The starting design is a 71-residue minibinder that lays its first and third helices against a largely nonpolar face of its target, a maleylpyruvate isomerase N-terminal domain-containing protein from Mumia. Every structure and binding outcome here is computed, not measured in a laboratory.

Target: MTDETPADRYARLRERFGATLRGVPDDAWDNPTPCEDWSVRALVQHVVDTQGLFESLVGRTIPPAPSDGLRAAYDHATGTVLADLRDPEVAGTPYESPIFGATTFEAMVDGFLSFDFVVHG

Starting design: LFGWIYDLMRRSRPALDPEERKELKKIRDALKKVEKAMEKGPSEKDKEKARKLFSQFQKLRARVTERYLAQ

The two are predicted to dock like this:
């Protein structure tokens, strides 16, 4: 594998999941997925919500997407996280994990959030 | 304390091969024991055990992610 940064790894995973979403037919969003009882819509909503959860760990809030639809919400939420990963002040923001102790936003994203793309990709 | 971790572990199973699923099960079972021990109040020894188990889980996640991205 490569020595890529957490931001670059996130960006690669984001693009792959995004390409999958662009390939979903408009009439397939209520189809079941292999993930428990989740429809495509519910699975994508989970992915979007999880981006906001990780931003909230460091006291940040993802603003509402500028347009309707889950593809737009996905692009907006993941774009916000990626921009924050590329901003050294935000990426390095300390987070005191009750389990792991002192860590950073970047480490939490790379250790956990990015894996959500793999799990659902 | 560990609820969201267990949820992530459960959701990750389809992305794992059979040997990785065995590894995950060992990590989850050990983590459940540590969680039970911590119910009386977390000791520093219990926290260290939890950190080691999460490190093992992270190494598993890193391998799976690398394989996924290599496709």
């Amino acid at each position: 594998m490569t020595d890529e940064t957490p931001a670059d790894r996130y960006a690669r995973l984001r693009e792959r999941f995004g390409a999958t979403l662009r390939g979903v037919p408009d009439d397939a969003w209520d189809n079941p997925t292999p993930c428990e009882d989740w429809s495509v819509r519910a699975l994508v909503q989970h992915v979007v919500d999880t981006q906001g959860l990780f931003e909230s760990l460091v006291g940040r809030t993802i603003p509402p997407a500028p347009s309707d639809g889950l593809r737009a919400a996905y692009d907006h939420a993941t774009g916000t996280v990626l921009a924050d990963l590329r901003d050294p002040e935000v990426a390095g923001t300390p987070y005191e994990s009750p389990i792991f102790g002192a860590t950073t936003f970047e480490a939490m994203v790379d250790g956990f959030l990015s894996f959500d793309f793999v799990v659902h990709g | 304390l560990f609820g969201w971790i267990y949820d992530l572990m459960r959701r990750s199973r389809p992305a794992l091969d059979p040997e990785e699923r065995k590894e995950l099960k060992k990590i989850r079972d050990a983590l459940k024991k540590v969680e039970k021990a911590m119910e009386k109040g977390p000791s520093e020894k219990d926290k260290e055990k939890a950190r080691k188990l999460f490190s093992q889980f992270q190494k598993l996640r890193a391998r799976v992610t690398e394989r996924y991205l290599a496709q």

The binder's first helix meets target Ile99, Phe112 and Phe115, while its third runs from target Phe100 to Arg16. Each step alters the working design, the best so far.

Problem: Binder Gln58, in the third helix, rests against target Gly111. What is your verdict on Q58K: a help, a hindrance or neither?

Solution: Neither, really, by prediction, so the working design stands. The variant cannot be placed reliably, leaving lysine's contacts unknown.

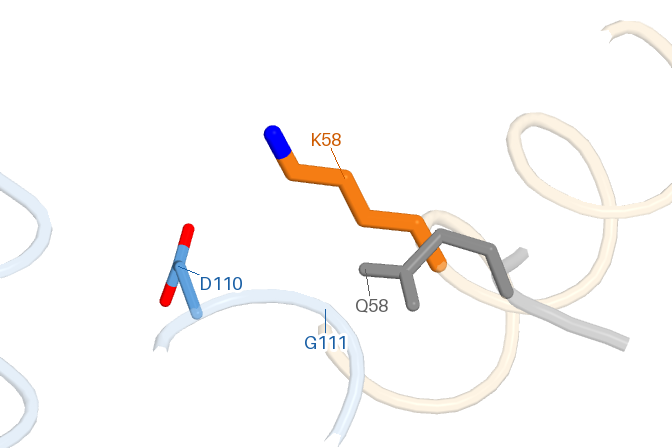
Q58K beside target Asp110 and Gly111, with the old side chain gray, the new orange and the target's residues blue. Only one of the repeated predictions is pictured each time, with dashes for its possible hydrogen bonds; some don't hold up in repeat predictions, and the text doesn't count them.

Problem: Binder Arg11 touches target Cys35 and Trp38, salt-bridges Asp116 and hydrogen-bonds His120; binder Leu69 meets target Arg12, Leu13 and Arg16. Would R11Q+L69E raise or lower predicted binding?

Solution: Lower it, and both changes are dropped. No dependable structure emerges, though losing either the salt bridge or leucine's nonpolar contact could be responsible.

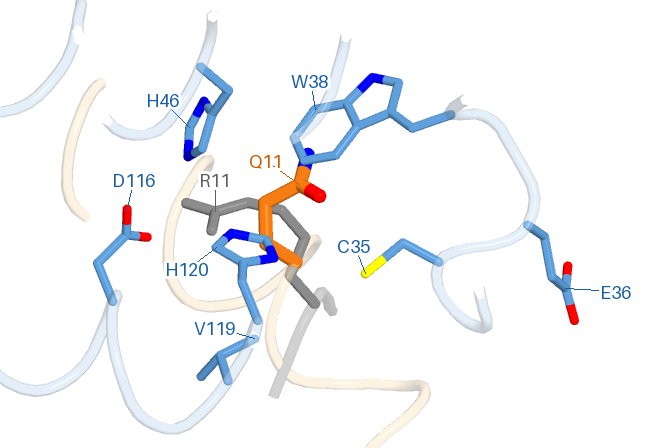
R11Q near target Trp38, Asp116 and His120.

Problem: Binder Phe54 lies against target Ile99 and Phe100, and binder Tyr68 against target Leu13, Arg16, Val118 and Gly121. What does F54W+Y68Q, both in the third helix, do to affinity?

Solution: It lowers predicted affinity and is discarded. The placement is uncertain; tryptophan may crowd its site, or glutamine may cover less than the tyrosine ring.

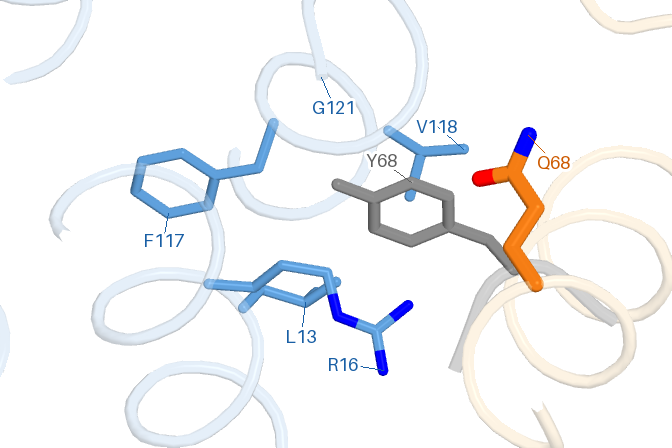
Y68Q, laid onto the earlier design's pose, near target Leu13, Arg16 and Val118.

Problem: Binder Leu24, in the second helix, has no lasting contact with the target. Would you expect L24M to help engagement?

Solution: Yes, the predicted gain is large, and this becomes the working design. Met24 makes no lasting contact either. Binder Leu8 gains target Asp116, while binder Leu1 and Phe54 leave target Ile99. These shifts hardly explain the gain; perhaps the helices settle differently.

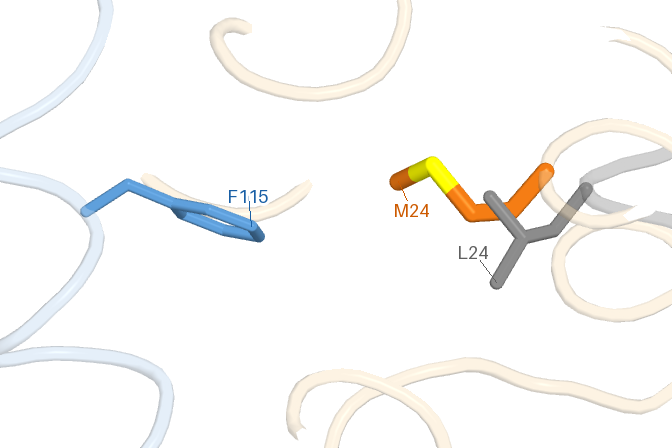
L24M with target Phe115.

Problem: Binder Arg11 still pairs with target Asp116, and binder Phe54 now touches target Phe100 and Phe112. Does R11M+F54M push affinity up or down?

Solution: Up, by prediction, and both are kept. Met11 lies against target Cys35, Glu36, Trp38 and His120, Met54 adds target Ile99, and binder Phe57 reaches target Phe115. Flexible nonpolar chains may fit well enough to offset the lost salt bridge, though neither change can be credited alone.

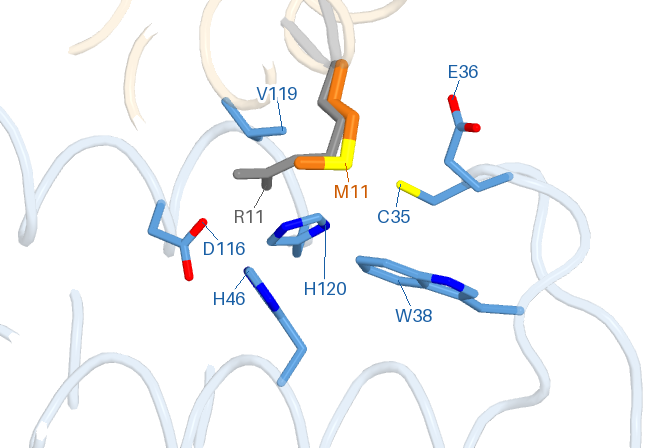
R11M among target Cys35, Trp38, Asp116 and His120.

Problem: Binder Phe2 begins the first helix against target Ile99. Is F2M a help, a hindrance or neither?

Solution: A predicted help, so it is carried forward. Met2 keeps that contact, and binder Leu8 regains target Phe112. A slimmer, more pliable side chain may let the helix seat better.

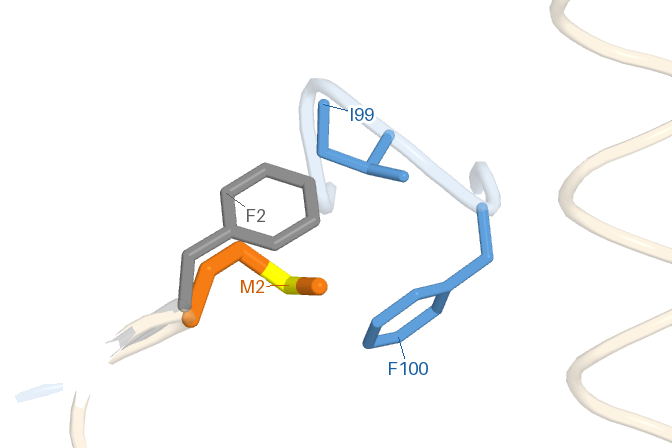
F2M beside target Ile99 and Phe100.

Problem: Binder Asp17 sits in a loop without steady target contact, while binder Tyr68 covers target Leu13, Arg16 and Val118. Should D17T+Y68H raise or lower binding?

Solution: Neither; predicted binding is about level, and the pair is not adopted. Thr17 stays free. His68 adds a hydrogen bond to target Arg16 but loses Leu13, plausibly an even trade.

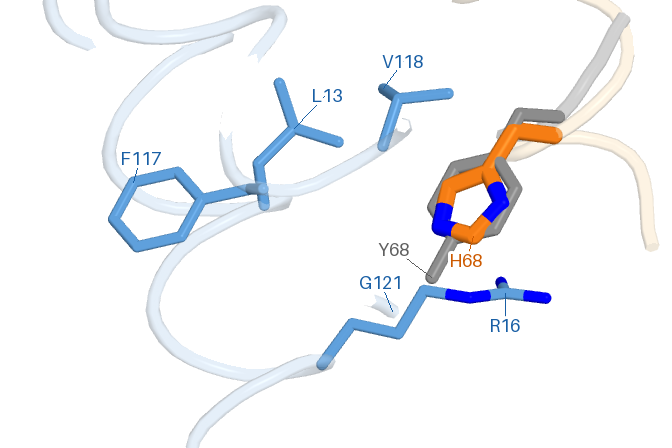
Y68H near target Leu13, Arg16 and Val118.

Problem: Binder Leu1, at the chain's tip, touches target Phe54, Leu57, Tyr95 and Met108; binder Glu35, in the second helix, touches target Ile99. What does L1M+E35D do to affinity?

Solution: It raises predicted affinity, and both join the working design. Binder Met1 settles on target Leu53, Phe54 and Leu57, Asp35 only grazes target Ile99, and binder Met2 gains target Phe100. A better-fitting tip or an acid drawn back from a greasy patch could each contribute.

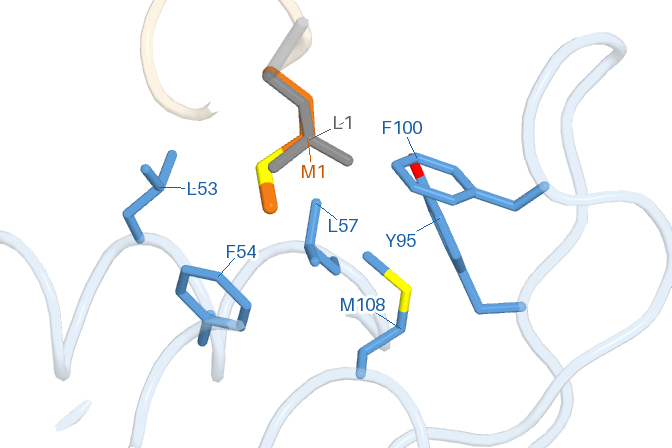
L1M among target Leu53, Phe54, Leu57 and Tyr95.

Problem: Binder Ile5, in the first helix, nestles against target Phe100 and Phe112, while binder Asp35 skims target Ile99. Would you expect I5P+D35Y to help engagement?

Solution: No, predicted binding falls sharply, and the pair is dropped. Tyr35 reaches target Ile99, but Pro5 loses its hold, and binder Met1, Met2 and Trp4 shed contacts. Proline lacks a backbone amide hydrogen and may distort the helix, although it is not tested alone.

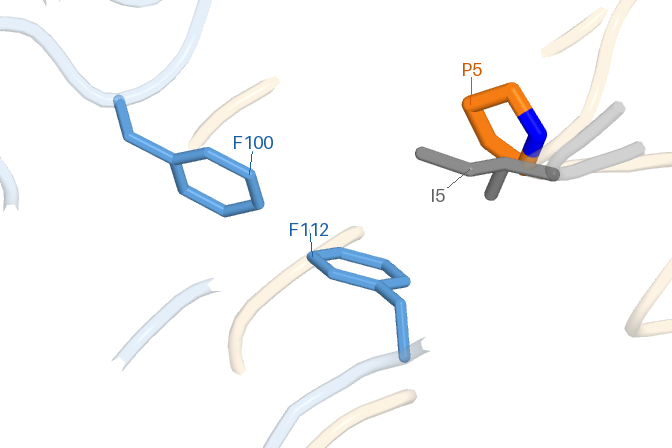
I5P beside target Phe100 and Phe112.

Problem: Binder Tyr68 still spans target Leu13, Arg16 and Val118. Does Y68A push affinity up or down?

Solution: Down, as computed, so tyrosine stays. Ala68 touches only target Val118, and binder Leu69 loses its backbone hydrogen bond to target Arg16. The ring probably both covers this patch and positions the helix end.

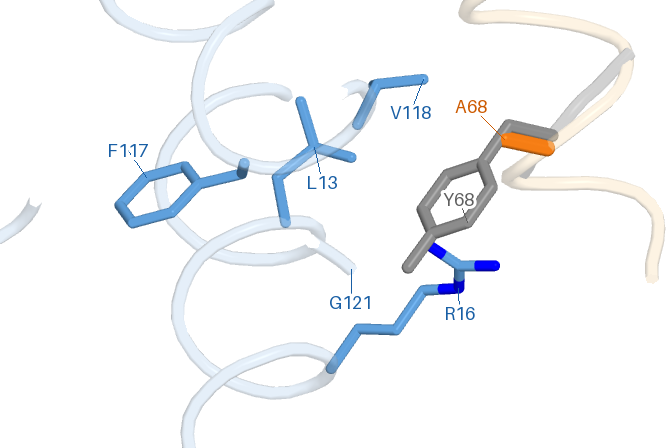
Y68A opposite target Leu13, Arg16 and Val118.

Problem: Binder Ile5 contacts target Phe100 and Phe112, and binder Arg10, along the same helix, salt-bridges target Glu36. Your verdict on I5P+R10K: help, hindrance or neither?

Solution: A large predicted hindrance, and neither is kept. Pro5 and Lys10 both lack stable contacts, and binder Met2 leaves target Ile99 and Phe100. Proline, shared with the earlier steep fall, is the likelier culprit, but the lost salt bridge may matter too.

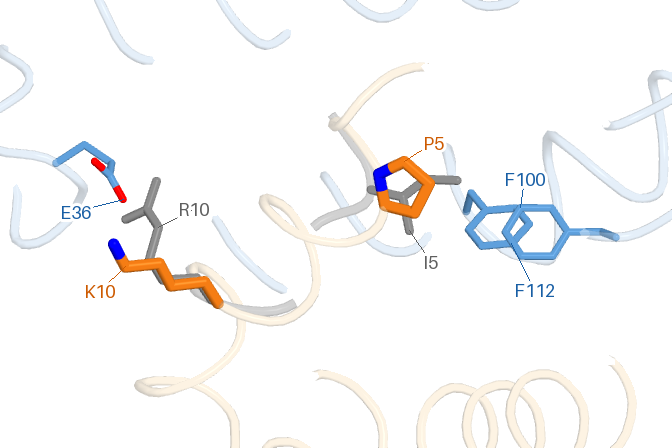
I5P+R10K with target Glu36, Phe100 and Phe112.

Problem: Binder Ser12, in the first helix, touches target Phe115, and binder Gln58 hydrogen-bonds the backbone of target Gly111. Would S12I+Q58E raise or lower predicted binding?

Solution: Lower it greatly, so the working design stands. Ile12 retains target Phe115, Glu58 trades its hydrogen bond for contact with target Phe112, and the binder's tip loosens. Isoleucine may be too bulky, or glutamate, which cannot donate a side-chain hydrogen bond, may be misplaced.

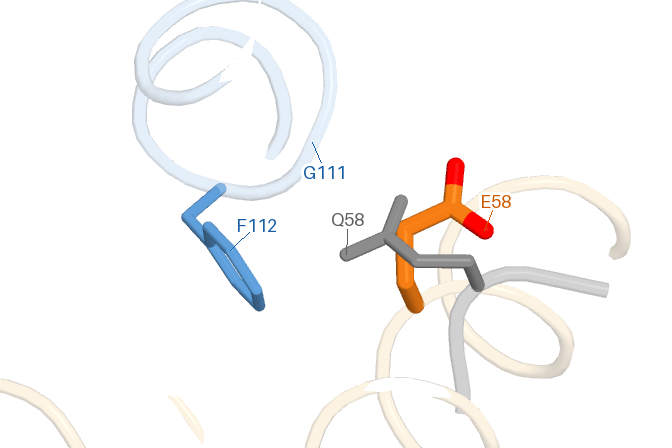
Q58E beside target Gly111 and Phe112.

Problem: With binder Ser12 still against target Phe115, what does S12D alone do to affinity?

Solution: It cuts predicted affinity severely and is discarded. Asp12 finds no steady partner, and binder Met1 leaves target Leu53, Phe54 and Leu57, despite new contacts along the first helix. A charge is probably costly beside the aromatic ring, shifting the helix.

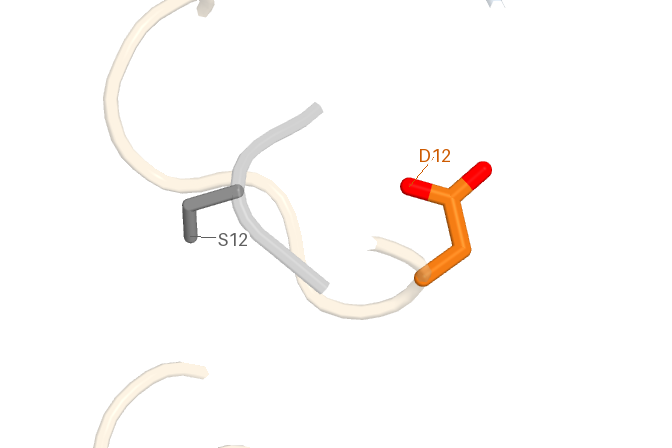
S12D, with the old binder laid onto the new pose and no target residue near enough to draw.

Problem: Binder Met1 touches target Leu53, Phe54 and Leu57; binder Trp4 spreads over target Thr50, Leu53, Phe54, Phe112 and Asp116. Would you expect M1F+W4S to help engagement?

Solution: No, modelled engagement seems unaffected, and the pair is left out. Ser4 merely brushes target Leu53, but Phe1 adds target Phe100 and Met108. One ring gained may compensate for another lost.

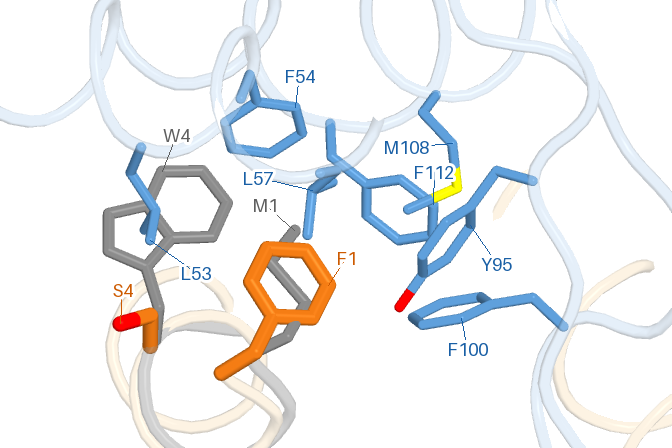
M1F+W4S among target Leu53, Phe54, Phe100 and Met108.

Problem: Binder Met54 leans on target Phe100 and Phe112, and binder Gln58 bonds to target Gly111. Does M54Q+Q58K push affinity up or down?

Solution: Down, by prediction, so both are dropped. Gln54 keeps only target Phe100, Lys58 has no lasting contact, and binder Glu66 loses its salt bridge to target Arg9. Since Q58K was neutral earlier, albeit in a different background, polar glutamine on an aromatic patch is the likelier cause.

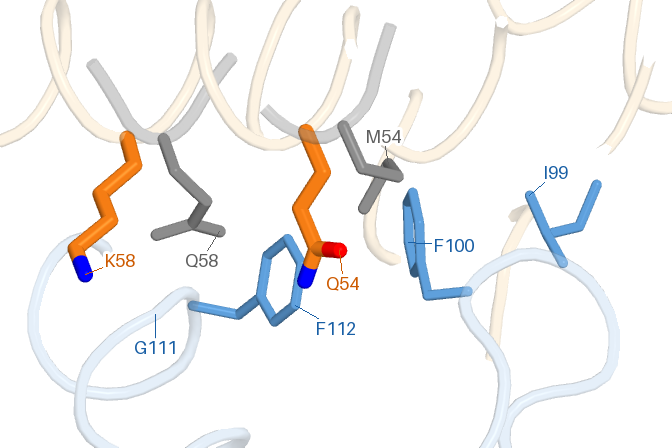
M54Q+Q58K near target Phe100, Gly111 and Phe112.

Problem: Binder Tyr68 meets target Leu13, Arg16 and Val118, its backbone bonding to Arg16. Is Y68M a help, a hindrance or neither?

Solution: A predicted hindrance, and tyrosine remains. Met68 touches target Arg16, Val118 and Gly121 but misses Leu13, and binder positions 68 and 69 lose their backbone bonds to Arg16. Given that histidine was tolerated in a paired change, ring shape may matter more than greasiness.

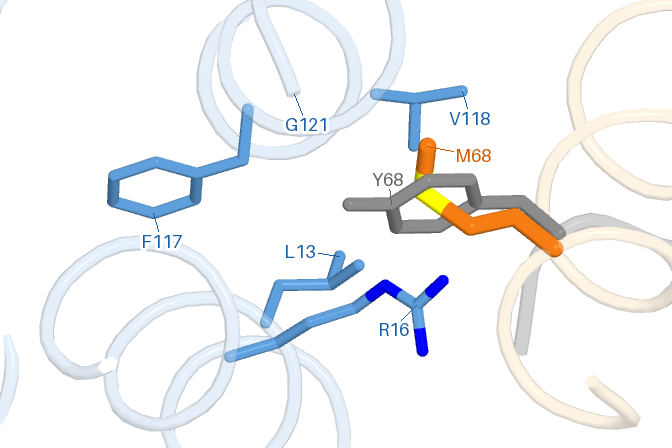
Y68M near target Leu13, Arg16, Val118 and Gly121.

The best design overall carries L1M+F2M+R11M+L24M+E35D+F54M and is predicted to bind far better than the start, with a confidently modelled interface.

Final design: MMGWIYDLMRMSRPALDPEERKEMKKIRDALKKVDKAMEKGPSEKDKEKARKLMSQFQKLRARVTERYLAQ

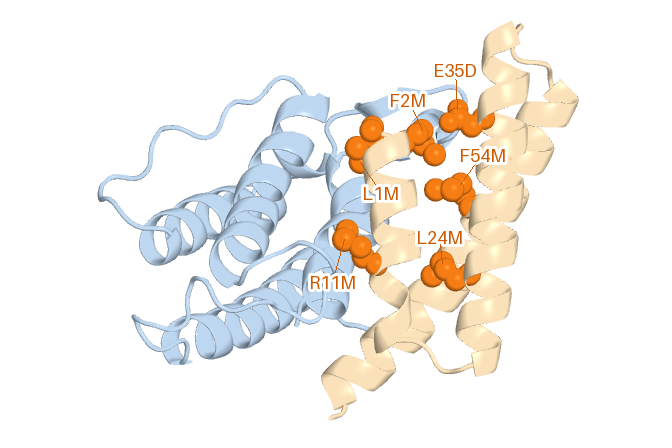
The final complex, with the target pale blue, the binder pale orange and side chains that differ from the start as orange spheres.

What, then, does this target want? The predictions favor a nonpolar binder face, with Trp4, Ile5, Leu8 and Phe57 covering the region around target Phe100, Phe112 and Phe115. They favor methionine at binder position 2 and, away from the interface, at 24; methionines at 1, 11 and 54 also fare well, though their gains come only in paired changes. Binder position 12 appears to need something small and uncharged, and position 68 a ring against target Arg16. Binder Gln58 and Arg61 supply hydrogen bonds to the target backbone, while binder Arg10 and Glu66 supply salt bridges.

The predictions argue against aspartate at binder position 12 and alanine or methionine at 68. From paired changes, they also counsel against proline at 5 and a polar side chain at 54.